A binder for the DUF960 domain-containing protein from Turicibacter faces a mixed chemical problem. The site offers strand edges whose backbones can take hydrogen-bond partners, along with a helical surface where greasy side chains sit beside charged and polar ones. All structures and binding effects described here are computed, and none has been measured.

Target sequence: MQRYITSGVNEQISIDIQLFCWYCYEVVKATGKYDYLQVFELKTVGEDTQQIEHRQEVPEYNQVYQLKSINPIEQKIFIIDEGEYATMLLAEEY

Starting minibinder, 73 residues: QIIIISMVMFYRRYIELAEDAADELSEHALALLEKMESLSDDELDEYVEENYDDVMDFFKDILKNEYGLKVIR

Folding the sequences together gives this model.
Amino acid sequence: MQRYITSGVNEQISIDIQLFCWYCYEVVKATGKYDYLQVFELKTVGEDTQQIEHRQEVPEYNQVYQLKSINPIEQKIFIIDEGEYATMLLAEEY
Amino acid sequence: QIIIISMVMFYRRYIELAEDAADELSEHALALLEKMESLSDDELDEYVEENYDDVMDFFKDILKNEYGLKVIR
Repeated sequence: MQRYITSGVNEQISIDIQLFCWYCYEVVKATGKYDYLQVFELKTVGEDTQQIEHRQEVPEYNQVYQLKSINPIEQKIFIIDEGEYATMLLAEEY
Repeated sequence: QIIIISMVMFYRRYIELAEDAADELSEHALALLEKMESLSDDELDEYVEENYDDVMDFFKDILKNEYGLKVIR
């Protein structure tokens, strides 16, 4: 499967957060119970904590993660699964 | 329920992938790989914080070369 990111993701989302979001998507996809649209809400908590909420609508799934980050950010990103490829993009780019 | 995670587990995953491609790494990337492999989990976490840009560039190269990651508009 080919993976794509937009220039917006490339410029705004650090590689380690991208890796984490790709991992979450792959775990859910491996269950066979996954939506084509995967949502990641990125929020700051305090000075050094990145919160990431991973969710999908059908079937309903939600998991919140917190991890240490030197540059936590506020952003909403999608991974859109189109079968032979998947694309990570900022929600504002959709 | 909130799950607290350490990114070190994910760094180790990609360090292991880089080991499989060590012959293809530049001298700089190979030095980073060897350094990070030598560190404990706590030391690695601190090393990434102190060398963030270099480590992220290293992981970006692994994603491009081993997973075929491409940037599009």

In the starting model, the binder's N-terminal segment pairs with the backbone of target Val64 and Gln66, while its C-terminal strand pairs with target Arg3, Ile5 and Ser7. Binder helices 1 and 4 cover target Ile15, Asp16, Leu19, Phe20 and Tyr23. Each variant is made from the current lead, initially this design, and compared with it. All mutations are in the binder.

Met7Leu+Tyr14Phe, both in helix 1, is predicted to bind more weakly. Met7 lies against target Asp16 and Leu67, and Tyr14 against target Leu19. The variant branches one side chain and removes a hydroxyl from the other, but it cannot be placed reliably on the target, and this pair alone does not show which change matters.

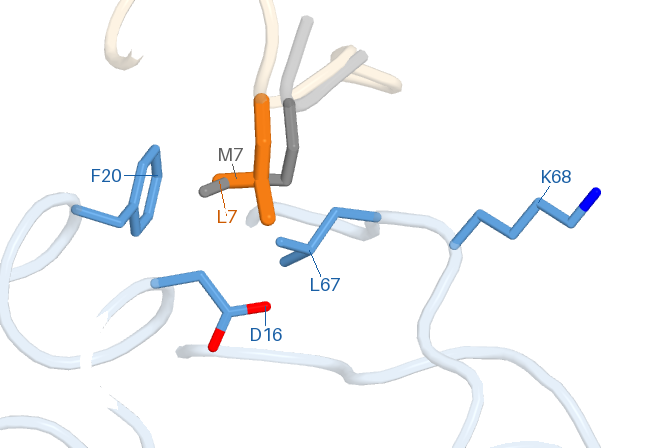
Met7Leu near target Asp16, Phe20 and Leu67, with the old side chain in gray, the new one in orange and target residues in blue. These views use one predicted model apiece and draw its polar contacts as dashes; only those that persist from model to model count as bonds in the text.

With Lys60Gly in helix 4, predicted affinity is lower. The lysine hydrogen-bonds to target Asn10 and rests on target Ile15. No dependable complex emerges for the variant, but glycine has no side chain for either job and may also loosen the helix.

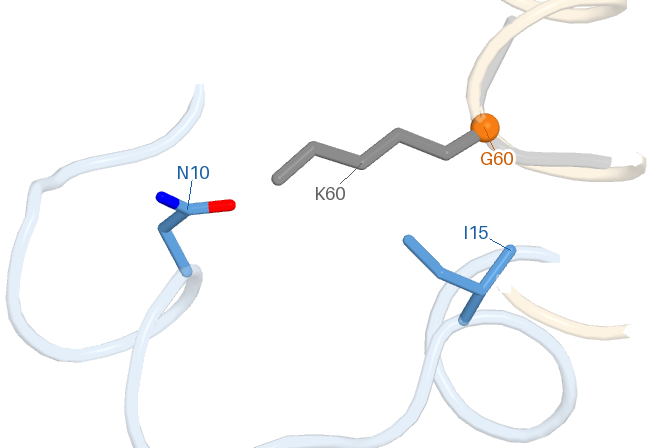
Lys60Gly laid onto the earlier design's pose, beside target Asn10 and Ile15.

Gly68Ala+Leu69Arg, in the loop before the C-terminal strand, is predicted to be tolerated, with no real gain. Ala68 keeps the backbone hydrogen bond to target Gln2, whereas Arg69 finds no lasting replacement for leucine's packing against target Arg3 and Ile5. Binder Phe59 and Lys60 lose their contacts too, so the contacts do not explain the even result. The pair is not kept.

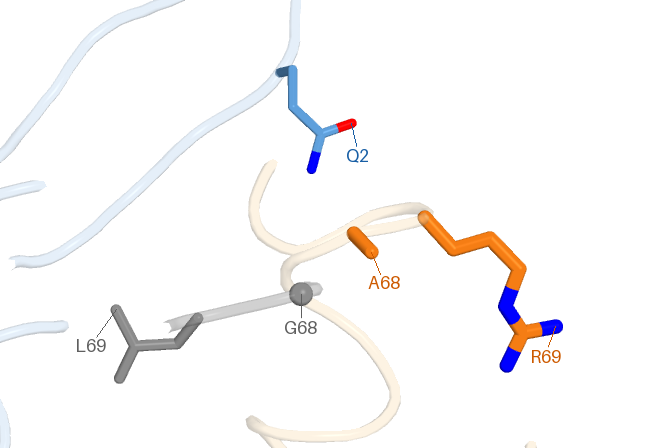
Gly68Ala+Leu69Arg near target Gln2, with the old binder laid onto the new pose.

Met7Ile+Leu69Met weakens predicted binding. Both positions stay hydrophobic, but the shapes that fit target Asp16 and Leu67 (Met7) and target Arg3 and Ile5 (Leu69) are altered, and the binding mode becomes uncertain. Hydrophobicity alone seems insufficient for at least one of them.

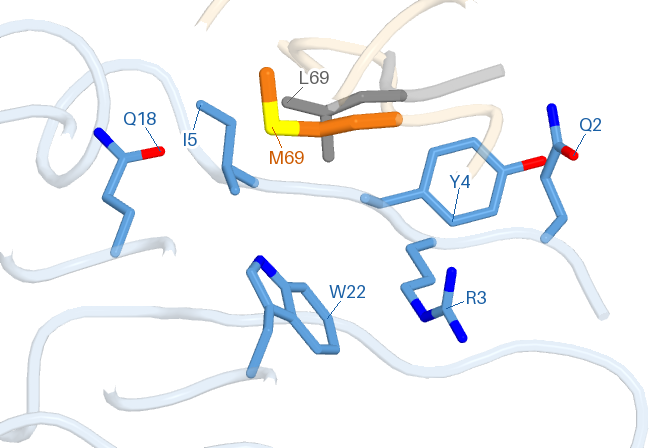
Leu69Met among target Arg3, Tyr4, Ile5 and Trp22.

Ile5Leu, in the N-terminal segment, is predicted to be damaging. Binder Ile5 touches target Phe20, Tyr65 and Leu67 while its backbone pairs with target Gln66; the leucine variant has no trustworthy placement. Branching at the beta carbon favors an extended backbone, so moving the branch outward may upset both pairing and fit.

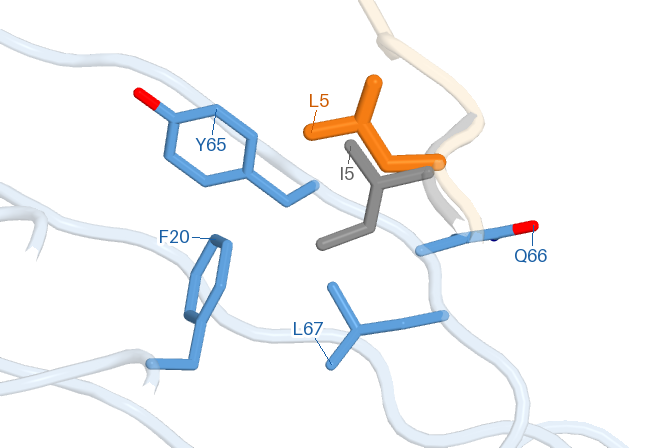
Ile5Leu with target Phe20, Tyr65, Gln66 and Leu67.

Met7Leu on its own lowers predicted affinity, so this mutation does harm without Tyr14Phe. Again the complex is poorly defined. A reasonable inference, also consistent with the isoleucine variant, is that flexible, unbranched methionine fits along target Asp16 and Leu67 in a way that branched side chains cannot.

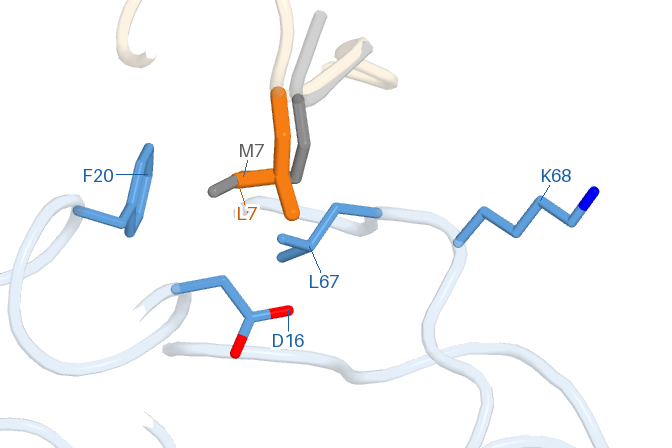
Met7Leu beside target Asp16, Phe20, Leu67 and Lys68.

For Tyr52Phe+Met56Trp in helix 4, predicted binding is weaker. Tyr52 hydrogen-bonds to target Ser14 and Asp16 and leans on target Ile70, while Met56 covers target Ile15 and Asp16. Losing the hydroxyl or crowding in an indole could each be responsible, and there is no reliable bound structure to consult.

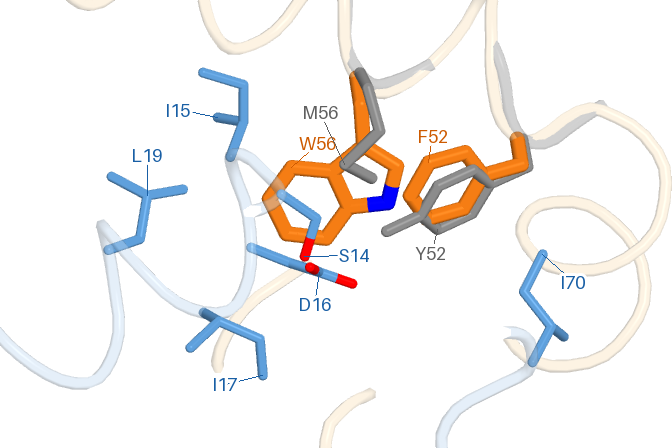
Tyr52Phe+Met56Trp laid onto the earlier design's pose, near target Ser14, Ile15, Asp16 and Ile70.

Gly68Glu leaves predicted affinity about the same and is not adopted. The hydrogen bond from this loop position to target Gln2 uses the backbone, which probably explains why it survives with glutamate as it does with alanine. Binder Leu69 additionally reaches target Trp22, without evident benefit.

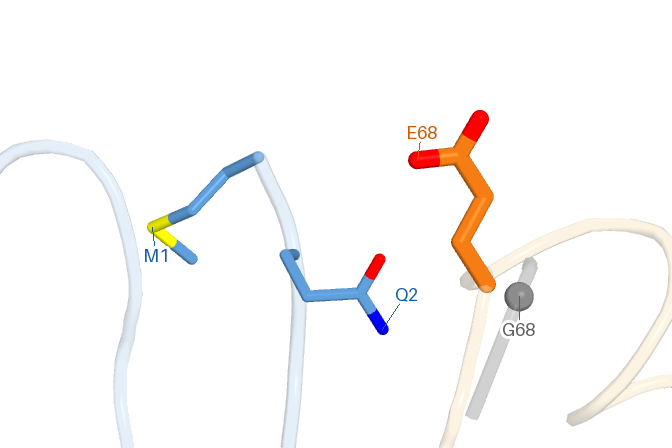
Gly68Glu next to target Met1 and Gln2.

Leu63Gln in helix 4 is predicted to be tolerated, leaving the current lead unchanged. It trades packing against target Leu19 for a hydrogen bond to target Gln18. Binder Met7 gains contact with target Phe20, while binder Ile5, Phe59 and Leu69 each lose some packing, so gains and losses may roughly cancel.

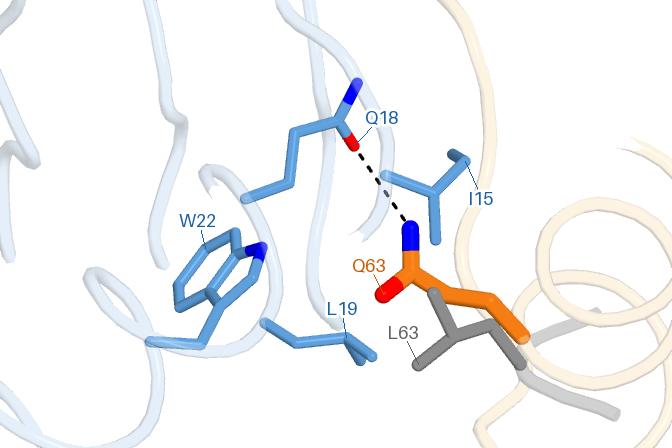
Leu63Gln with target Ile15, Gln18, Leu19 and Trp22.

Gln1Asn, at the N-terminus, is predicted to bind more tightly and becomes the current lead. The shorter amide residue makes the same backbone hydrogen bond to target Gln63, and the only other difference is that binder Ile5 loses touch with target Leu67. These contacts do not account for the gain.

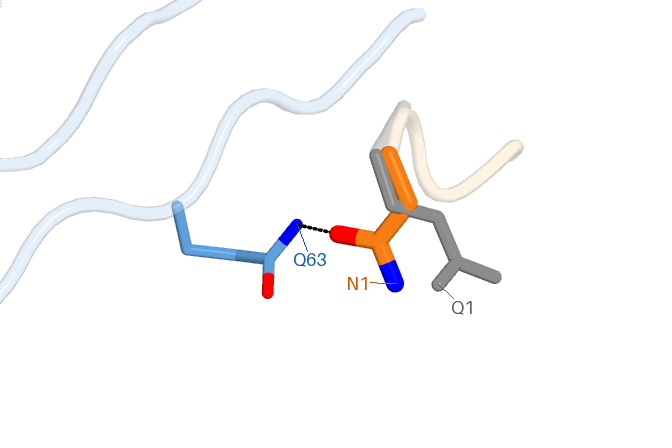
Gln1Asn beside target Gln63.

With Phe10Tyr+Glu49Asp, predicted affinity is far lower. Phe10 in helix 1 sits against target Phe20 and Tyr23, and Glu49 in helix 3 against target Ile70. The variant settles into no convincing position. A hydroxyl may be costly to bury in that aromatic patch, or aspartate may be too short, but the effects cannot be separated.

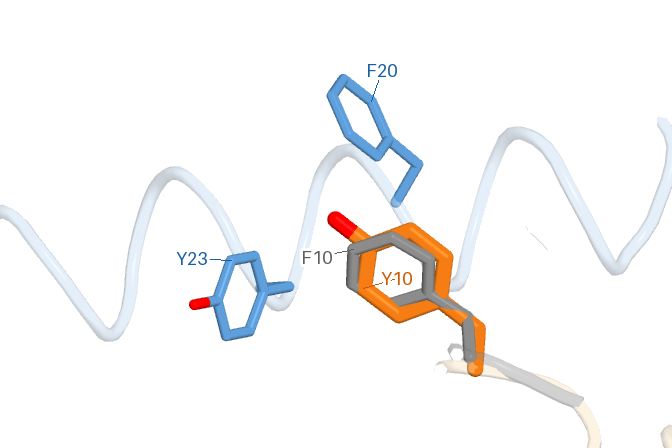
Phe10Tyr laid onto the earlier design's pose, facing target Phe20 and Tyr23.

Ile5Val is predicted to be advantageous and joins Asn1 in the current lead. Valine preserves the packing against target Phe20 and Tyr65 and the backbone pairing with target Gln66. Set beside the leucine result, this suggests a preference for a compact, beta-branched residue. Distant shifts may also count: binder Tyr67 gains a hydrogen bond to target Arg3 and contact with target Leu19, while binder Lys60 and Leu69 shed some packing.

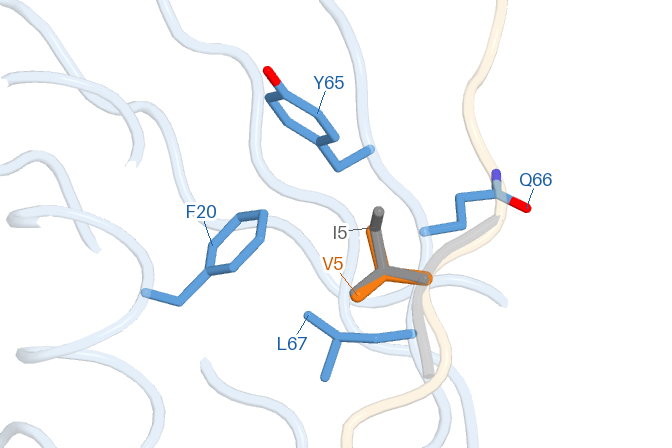
Ile5Val with target Phe20, Tyr65, Gln66 and Leu67.

Tyr52His is predicted to bind far more weakly. Histidine still touches target Ile70, but the hydrogen bonds and packing with target Ser14 and Asp16 disappear, as does binder Tyr11's packing against that aspartate. The shorter ring probably cannot put a polar atom where tyrosine puts its hydroxyl, a group also missing from the earlier phenylalanine variant.

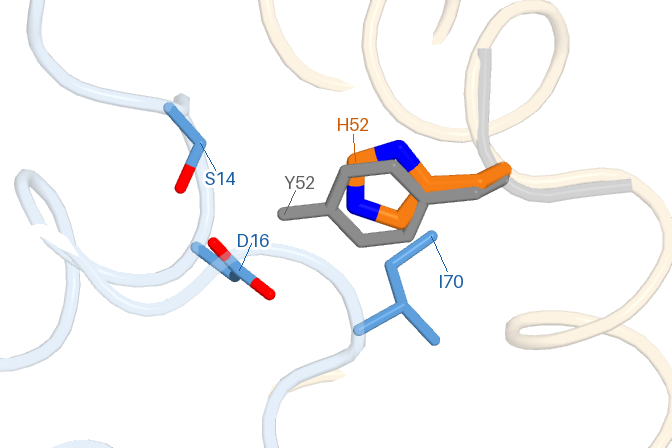
Tyr52His near target Ser14, Asp16 and Ile70.

Asp20Asn+Ala29His, in helices 1 and 2, is predicted to be damaging. Neither position holds a persistent contact with the target, before or after. Binder Tyr67 loses its hydrogen bonding to target Arg3 while packing shifts elsewhere, so the effect is presumably indirect, and its cause is unclear.

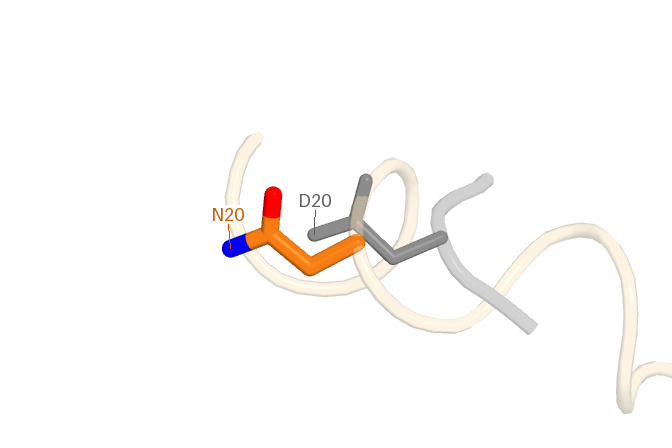
Asp20Asn, with no target residue close enough to be drawn.

After Ile4Glu in the N-terminal segment, predicted binding is much weaker. Ile4 only grazes target Gln66, so lost packing hardly explains the drop, and the variant's bound arrangement is unresolved. Its neighbors pair with the target strand, and a charged residue with less strand preference may destabilize that stretch.

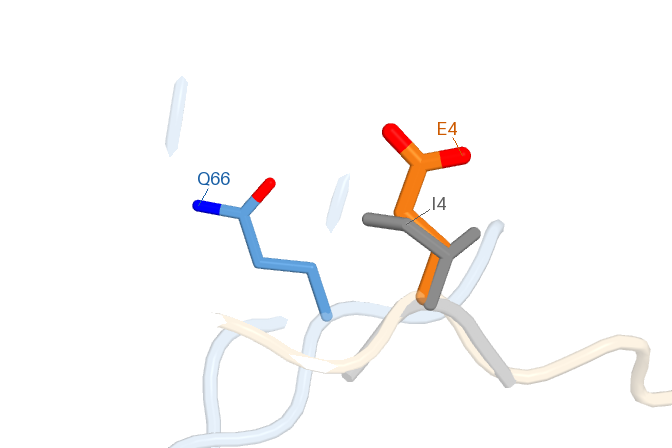
Ile4Glu beside target Gln66.

Met9Phe+Phe10Leu in helix 1 makes predicted affinity far higher, and both mutations are carried forward. Met9 has no stable target contact, whereas Phe9 lies against target Tyr23. Leu10 retains the contacts with target Phe20 and Tyr23 and adds target Leu19. Binder Arg13 also forms a salt bridge with target Glu26, and binder Phe59 and Lys60 regain packing, although binder Tyr11 lets go of target Asp16. Moving the aromatic ring along by one position may let the helices nest more closely, but the credit belongs to the pair.

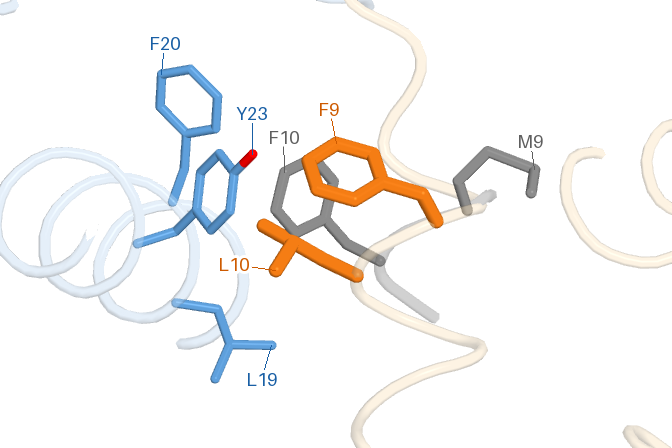
Met9Phe+Phe10Leu facing target Leu19, Phe20 and Tyr23.

Ile62Val+Asn65Leu in helix 4 gives stronger predicted binding and is kept. Neither the old nor the new residues engage the target steadily. Binder Tyr14 gains a hydrogen bond to target Arg3 and binder Tyr67 pairs with that residue's backbone, while some packing against target Gln2 and Tyr4 is lost. The mutations may adjust the end of the helix and thereby reposition the residues that do touch.

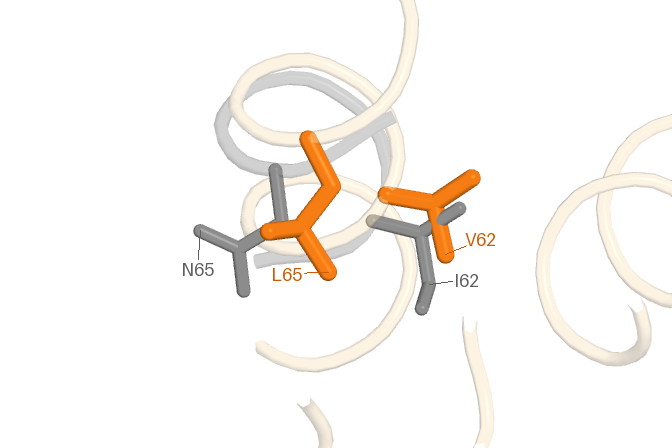
Ile62Val+Asn65Leu, with no target residue near enough to show.

That variant is the best design overall, with predicted binding far stronger than at the start and a confidently modelled interface. It carries Gln1Asn+Ile5Val+Met9Phe+Phe10Leu+Ile62Val+Asn65Leu.

Final sequence: NIIIVSMVFLYRRYIELAEDAADELSEHALALLEKMESLSDDELDEYVEENYDDVMDFFKDVLKLEYGLKVIR

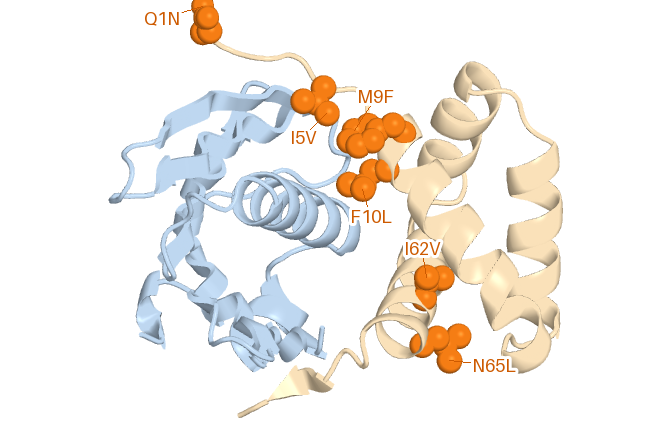
The whole final complex, with the target in pale blue, the binder in pale orange and side chains that differ from the start as orange spheres.

For this target, the predictions favor a binder that pairs with both strand edges and covers the helical surface. Binder positions 3 and 5 pair with target Val64 and Gln66, and positions 67, 70 and 72 with target Arg3, Ile5 and Ser7. The N-terminal segment does best with Asn1, Ile4 and a small beta-branched residue at 5. The target's Leu19, Phe20 and Tyr23 patch favors hydrophobic partners, particularly binder Phe9 together with Leu10. Around target Asp16, the preferred binder residues are an unbranched methionine at 7 and a tyrosine at 52 that also reaches target Ser14, with Lys60 extending to target Asn10 and Ile15.

Binder positions 63 and 68 accept the polar replacements tried, and Val62 with Leu65 helps without steady contact. The predictions argue against glutamate at 4, leucine at 5 or 7, histidine at 52 and glycine at 60. Phe10Tyr+Glu49Asp, Tyr52Phe+Met56Trp, Met7Ile+Leu69Met and Asp20Asn+Ala29His are also disfavored, though that evidence applies only to the pairs.